# Fitting a minibinder to a Pseudomonas relaxosome component

A lone tryptophan marks the helical surface that this 94-residue minibinder addresses on its target, a relaxosome component from the Pseudomonas syringae group.

Target sequence: MKNADTSGKKVHIIRFRLTQDEMAQFDDMIKRAGCSVSDFFRKLILNQLPVFREFTGFKRRIVFIVNKAGNNISQLAYIAKAASDRGIITDSVRDKWYETLMVIESILLAGIDHAD

Starting binder: SEKIKYLKEEIKEHFKKYKENMKELGVDVEEVLEDYGFDEEELENLKVDISEEELREMVKSAFKEGSDDAVLKAFYILNLYAVSKTVALLEEEE

Co-folded model of the target and the binder:
């Protein structure tokens, strides 16, 4: 078949089989890609990788920065627990304190999750 | 009560150490305050006026931009908000 007039059309079918273990290596990647199985392997064959590597590195960079900057939320949680154990604050105040910290953690995680 | 006042001072000292750590990572604290419109008194009293919704959008926007500067500034403000809400909670119990 001559492809001169069909440039950009998918006119060739390549068939192959993978074992279950071979396919399992890619299941998580394909799900994260949000593309079809065919699109994933076509990009792999054409060496058009990997938006995922750059995306993963970006999220890891954000996590690295957050870890390097310290964990103020965790330290506030320790202070709340210690104050509760010593009877300085009631269980009700401690629970409100933890609820506030959980909201703040949810904001951080949402930001990380939406980082593209 | 006297114990709650001591607890608030402990939290303020904890945040002071956190602020120094962020400065060592390259955060210009004065620039953050100017960029977000906080004054010196708000920082000193740890009483910033940011809504949860505003904070969510700020963190989301900074992390999408993704520069080290934007991420560090957003993380600093997130932690300042945490301390501010904690101090406000303890003041309600006084």

All structures and outcomes here are unverified predictions from a structural model, not measurements.

Binder helices 1, 4 and 5 form the starting interface. Each mutant is made from the working design, the best binder so far, and compared with it. Every swap is in the binder.

## 1. D68->F

Problem: Binder D68, in helix 5, forms a salt bridge with target R61 and rests on I65. What does phenylalanine do here?

Solution: Computed binding goes down sharply, and the model cannot place the mutant reliably. Losing the charge that pairs with R61 is a likely cause. The working design keeps D68.

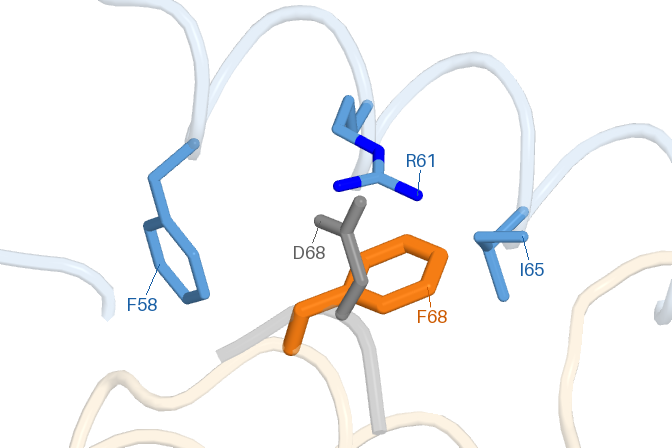
D68->F near target F58, R61 and I65, with the old side chain gray, the new one orange and target residues blue. Each close-up shows one of several predicted models, with close polar atoms joined by dashes; a bond that most other predictions lack is treated as absent in the text.

## 2. Y18->Q

Problem: Y18, in helix 1, lies against target N72. How does the smaller glutamine fare?

Solution: Computed binding goes far down, leaving no trustworthy pose. In these surroundings the ring may provide support that glutamine cannot replace. The swap is dropped.

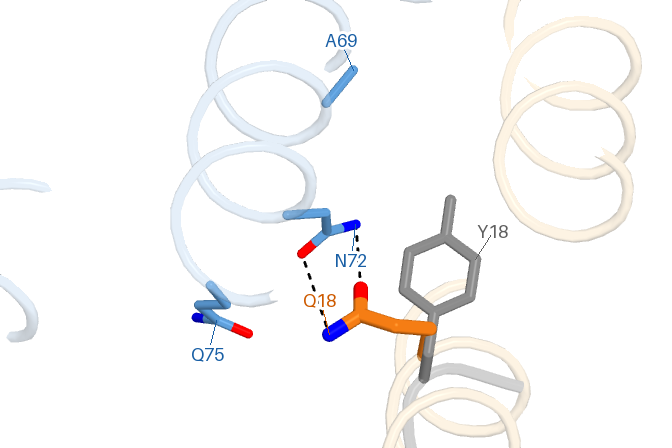
Y18->Q beside target A69, N72 and Q75.

## 3. N79->Y

Problem: N79, in helix 5, touches and hydrogen-bonds to target N72. What follows from a swap to tyrosine?

Solution: Computed binding goes down steeply, and the docking becomes uncertain. A large ring probably cannot reproduce the close pairing of two amides. N79 stays.

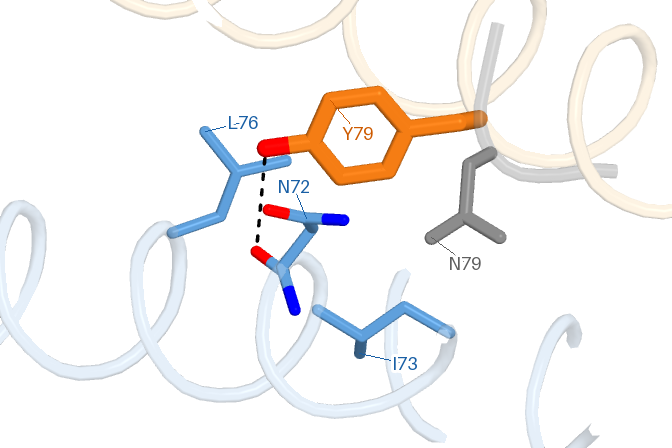
N79->Y with target N72, I73 and L76.

## 4. L7->D, L78->V and V83->I

Problem: L7, in helix 1, contacts target A83 and W97. In helix 5, L78 meets target I104, I107 and L108, while V83 grazes N72 and L76. What do the three swaps do together?

Solution: They send computed binding far down, with no dependable complex, and are discarded. A charge beside W97 or a shorter side chain at 78 could weaken hydrophobic packing, but no swap is tested alone.

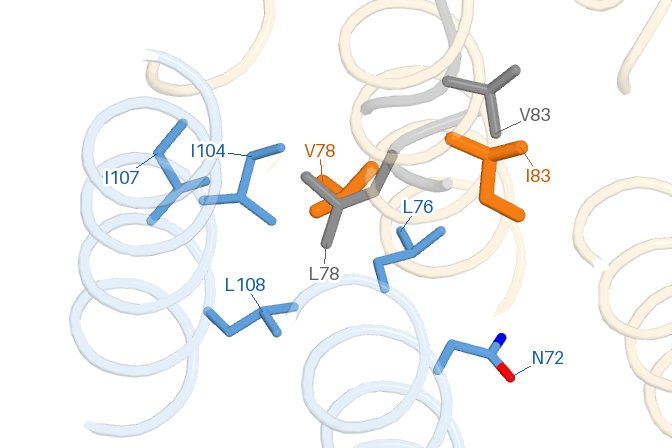
L78->V and V83->I among target N72, L76, I104, I107 and L108.

## 5. E65->D

Problem: E65, in helix 4, has no lasting contact with the target. Does shortening it matter?

Solution: Computed binding holds about level. Aspartate keeps the charge and only brushes target F58, which suggests a peripheral position. E65 remains.

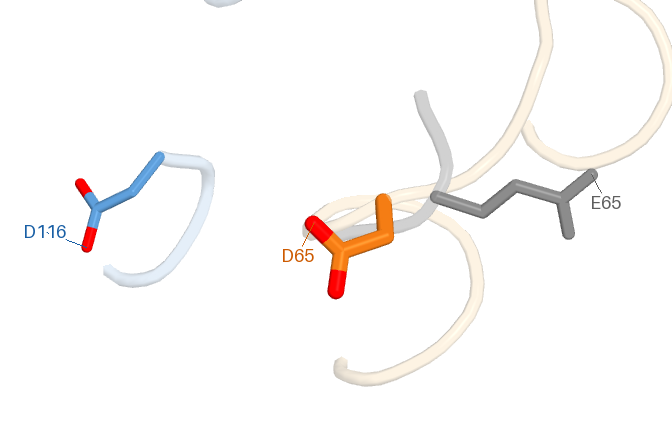
E65->D near target D116.

## 6. H14->F, R56->E and V71->L

Problem: H14, in helix 1, hydrogen-bonds to target N72 and touches Q75. R56, in helix 4, hydrogen-bonds to target S106 and lies on I107. V71, in helix 5, meets target I62 and I65. How does this mutant compare?

Solution: Computed binding goes down by a wide margin, and no convincing pose emerges. Reversing the charge at 56 might disrupt the S106 contact, though the causes cannot be separated. The working design is unchanged.

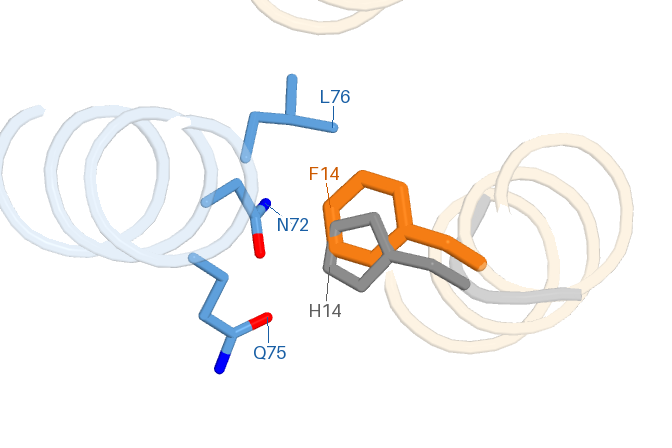
H14->F facing target N72, Q75 and L76.

## 7. H14->F, K64->E and N79->D

Problem: Binder H14 and N79 both hydrogen-bond to target N72, and K64, in helix 4, skims target F58 and H114. What happens when all three change?

Solution: Again computed binding goes far down, and the binder's placement is unresolved. Altering both of these partners of N72 may be costly, as may the added negative charge. The mutant is set aside.

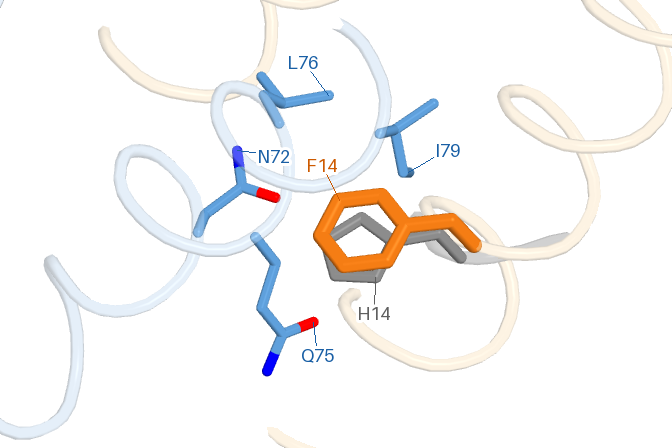
H14->F alongside target N72, Q75, L76 and I79.

## 8. H14->F, V71->L and T86->I

Problem: Binder H14 contacts target N72 and Q75, and V71 contacts target I62 and I65. T86, in helix 5, touches and hydrogen-bonds to target W97. What is the result of these swaps?

Solution: Computed binding goes up, and this mutant becomes the working design. F14 lies against target N72, Q75 and L76, I86 meets L76 and W97, and L71 keeps the valine's partners. Better nonpolar coverage of L76 plausibly outweighs the lost hydrogen bonds.

Mutant 6 shares F14 and L71, so the contrast points to harm from R56->E, help from T86->I, or both.

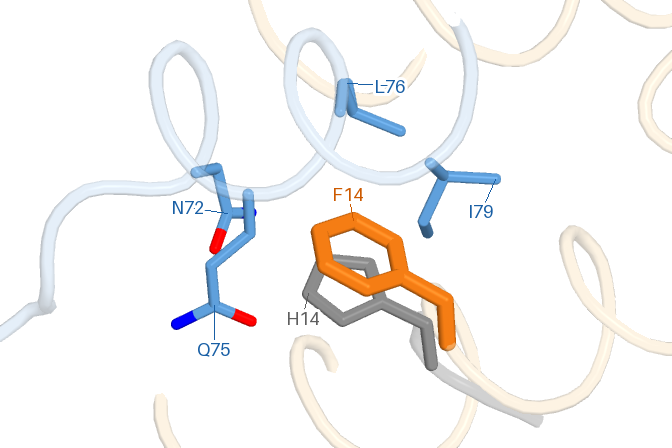
H14->F next to target N72, Q75, L76 and I79.

## 9. F75->D

Problem: F75, in helix 5, sits against target V66, A69 and L108. What comes of trading its ring for a small acid?

Solution: Up goes computed binding, and D75 joins the working design. It contacts target K68, while binder L71 gains a contact with target R61. An acid near a lysine may be favorable, although no salt bridge appears in this mutant. The contacts do not fully explain why the ring can be spared.

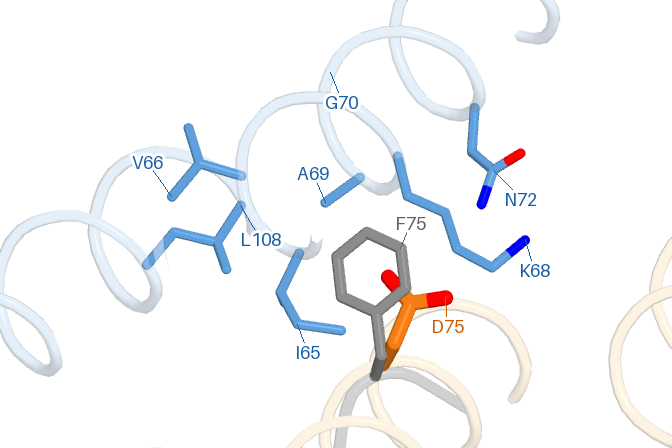
F75->D amid target I65, V66, K68, A69, G70, N72 and L108.

## 10. L7->Y

Problem: L7, in helix 1, nestles against target A83 and W97. How does tyrosine compare?

Solution: Computed binding goes down, so L7 stays. Tyrosine touches target I79, A83 and I88 and hydrogen-bonds to R86, but leaves W97. Binder L89 also loses target V93. The new contacts apparently do not make up for leucine's fit against the tryptophan.

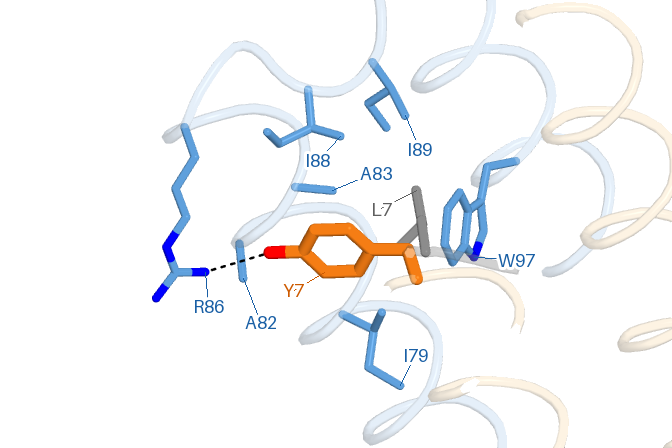
L7->Y surrounded by target I79, A82, A83, R86, I88, I89 and W97.

## 11. Y18->Q

Problem: Y18 still lies against target N72, but the working design now carries F14, L71, D75 and I86. What does glutamine do in this setting?

Solution: This time computed binding goes up, and Q18 is carried forward. It hydrogen-bonds to target K68 and N72. Binder N21 also bonds to K68, D75 forms a salt bridge with it, and F63 reaches target A115, while L89 loses target V93.

The same swap is costly in mutant 2, so its value depends on the background. Perhaps F14 now supplies the packing, or D75 helps organize a polar network around K68.

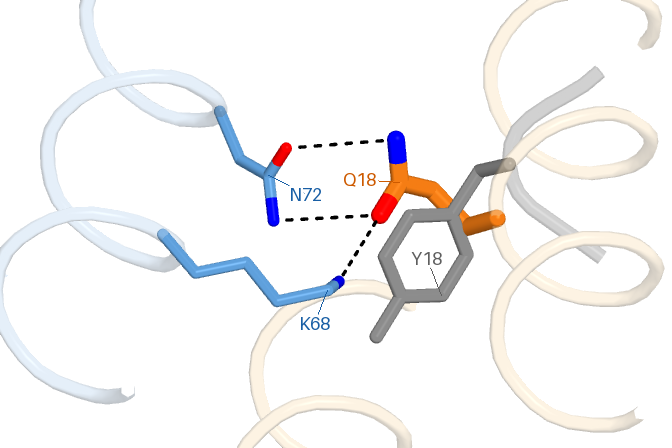
Y18->Q with target K68 and N72.

## 12. K3->E

Problem: K3, at the start of helix 1, leans on target I88. What does reversing its charge do?

Solution: Computed binding hardly moves, and K3 is retained. Glutamate still touches I88, probably through its carbon chain, so charge seems unimportant here. Binder F63 loses target L108 without evident cost.

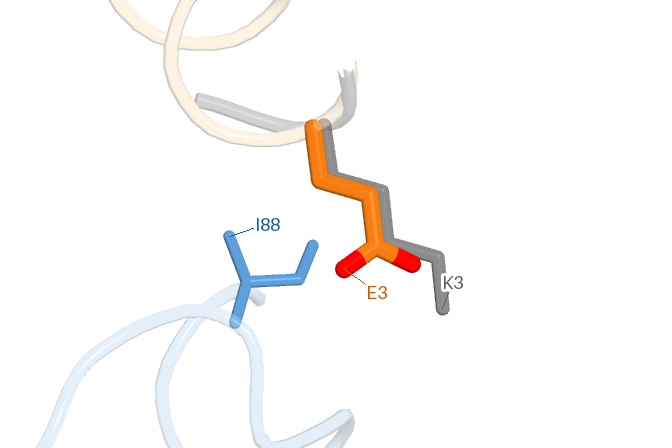
K3->E beside target I88.

## 13. L43->F

Problem: L43, in helix 3, makes no regular contact with the target. Does a larger side chain make a difference?

Solution: Computed binding is about the same, and L43 stays. F43 is also off the interface. Binder D75 gains target A69 and a hydrogen bond to N72, L78 gains target I107, and N79 loses its bond to N72. These shifts may offset one another.

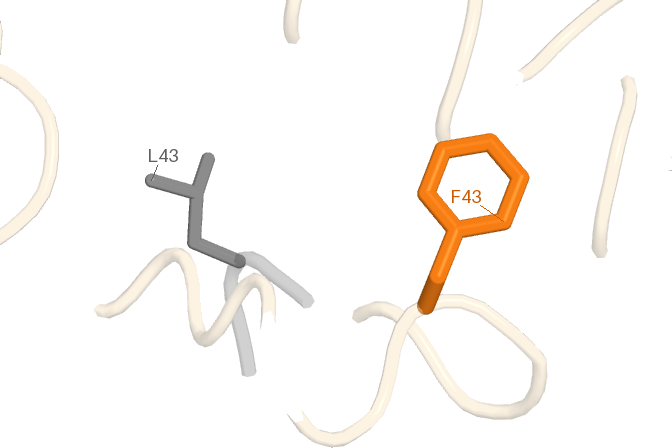
L43->F, with the old binder laid onto the new pose and no target residue close enough to draw.

## 14. N21->E

Problem: N21, in helix 1, hydrogen-bonds to target K68. What is the effect of an acid here?

Solution: There is no clear change in computed binding. E21 forms a salt bridge with K68, which may add little because binder D75 already offers that lysine a negative charge. N21 is kept.

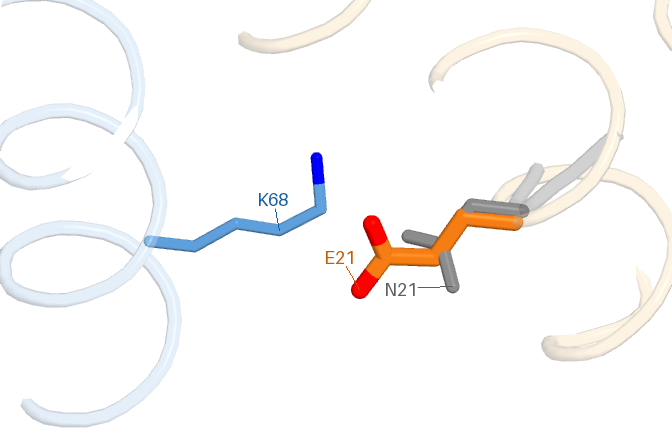
N21->E near target K68.

## 15. D35->E

Problem: D35, in helix 2, has no stable partner on the target. What does lengthening it do?

Solution: Computed binding stays put, as might be expected when the charge is conserved and the new residue also lacks a partner. The swap is not adopted.

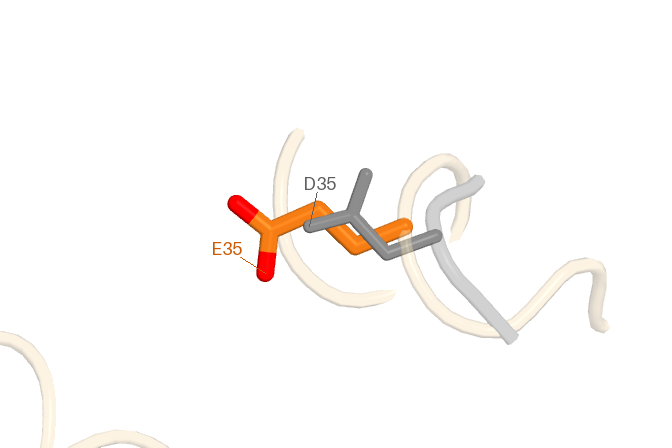
D35->E, with no target residue near enough to show.

## 16. D39->S, E57->D and E93->L

Problem: D39, in a loop, and E57, in helix 4, make no lasting target contacts. E93, at the end of helix 5, touches target V93. How do these swaps fare?

Solution: They leave computed binding much as it is, and none is kept. S39 and D57 remain off the interface. L93 still meets V93, perhaps too near the edge for its hydrophobicity to count.

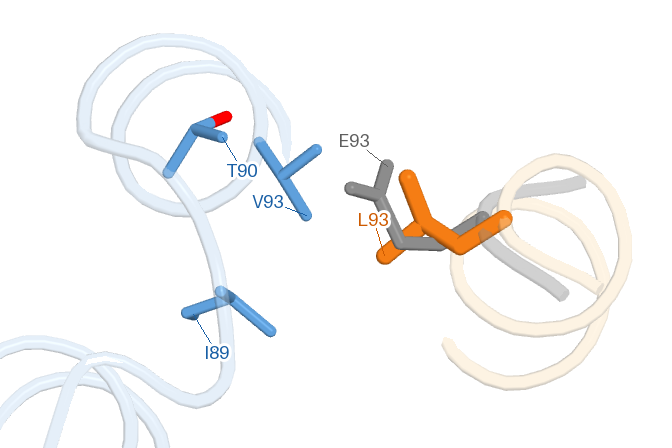
E93->L by target I89, T90 and V93.

## 17. K3->H

Problem: Binder K3 rests on target I88. What happens with a histidine ring in its place?

Solution: Computed binding is essentially unchanged, so lysine remains. Histidine touches I88 just as lysine and glutamate do, suggesting a tolerant position.

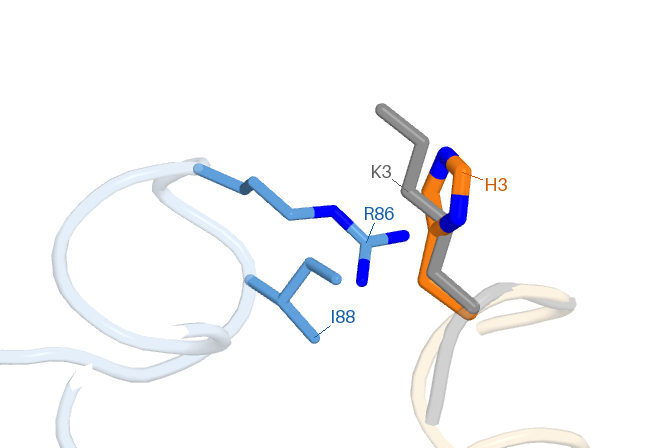
K3->H near target R86 and I88.

## 18. Q18->M, R56->M and F63->L

Problem: Q18 hydrogen-bonds to target K68 and N72. R56 bonds to target S106 and touches I107. F63, in helix 4, contacts target I62, I65, V66, L108, G111, I112 and A115. What do these nonpolar replacements do?

Solution: Computed binding goes down heavily, and the mutant is rejected. M18 only grazes target N72, and M56 moves to A110. L63 keeps target I62, I112 and A115 and adds R61, including a backbone hydrogen bond, but gives up its other partners.

Binder N21 and M22 lose target K68, V59 shifts from target I107 to L108 and G111, and L71 gains target F64. Broken hydrogen bonds and a less well filled hydrophobic patch could both contribute, but the blame cannot be assigned to one swap.

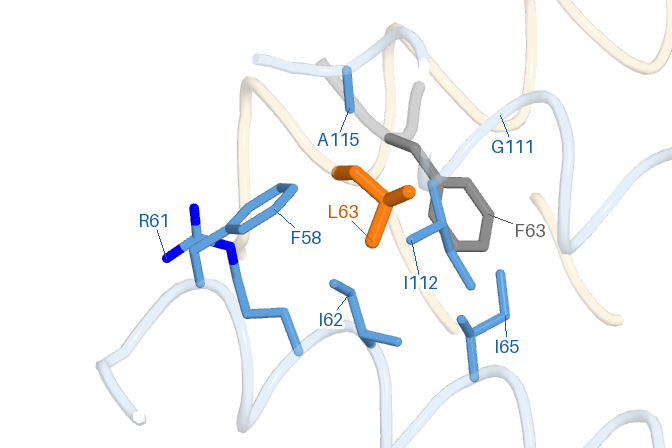
F63->L among target F58, R61, I62, I65, G111, I112 and A115.

## 19. E93->I

Problem: Binder E93 lies against target V93. How does the branched isoleucine compare?

Solution: Computed binding neither rises nor falls appreciably, and E93 stays. I93 keeps the contact, binder L89 regains target V93, and M22 loses target K68. As with leucine, a nonpolar side chain seems to bring no advantage here.

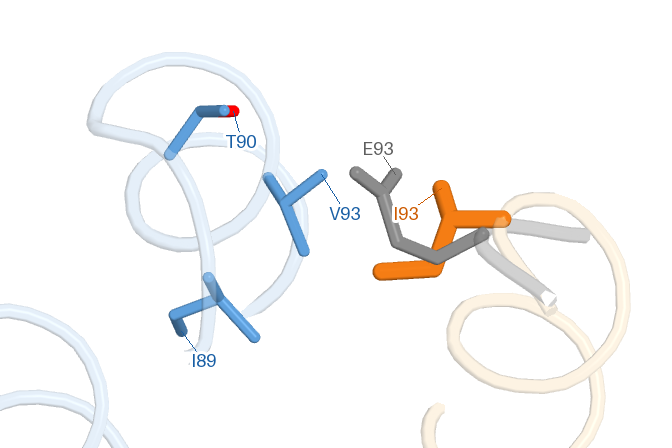
E93->I alongside target I89, T90 and V93.

## What the target wants from a binder

The best design is mutant 11, carrying H14->F, Y18->Q, V71->L, F75->D and T86->I. Its computed binding is far above that of the start, and its interface is predicted with confidence.

Final binder: SEKIKYLKEEIKEFFKKQKENMKELGVDVEEVLEDYGFDEEELENLKVDISEEELREMVKSAFKEGSDDALLKADYILNLYAVSKIVALLEEEE

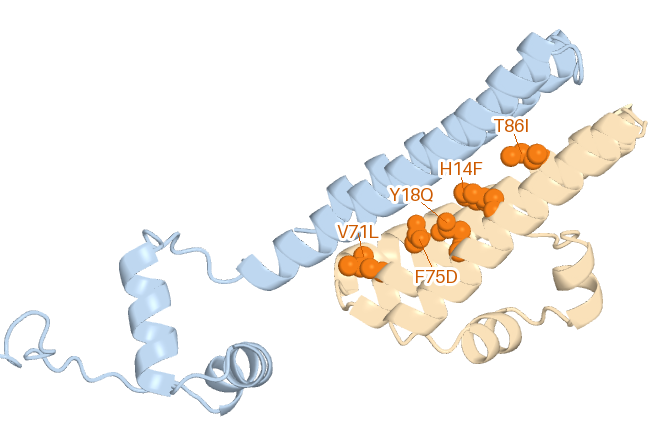
The final complex, with the target pale blue, the binder pale orange and side chains that differ from the start as orange spheres.

The predictions favor hydrophobic packing on both sides of a polar center. On one side, binder L7, I11, I86, L89 and L90 gather around target W97, with F14 and I86 covering L76. On the other, binder F63 and L71 cover target I62 and I65, with F63 extending to L108 and I112. Support for F14, L71 and I86 comes only as a group.

In the center, the model favors compact polar side chains: binder Q18, N21 and D75 around target K68, and Q18 and N79 at target N72. Glutamine at 18 helps only after the earlier swaps are in place. An acid at binder 68 suits target R61. Keeping R56 by target S106 looks prudent, though it is never changed alone.

The predictions argue against phenylalanine at binder 68 and tyrosine at 7 or 79. The swaps tried at binder positions 3, 35, 39, 43, 57, 65 and 93 make little computed difference.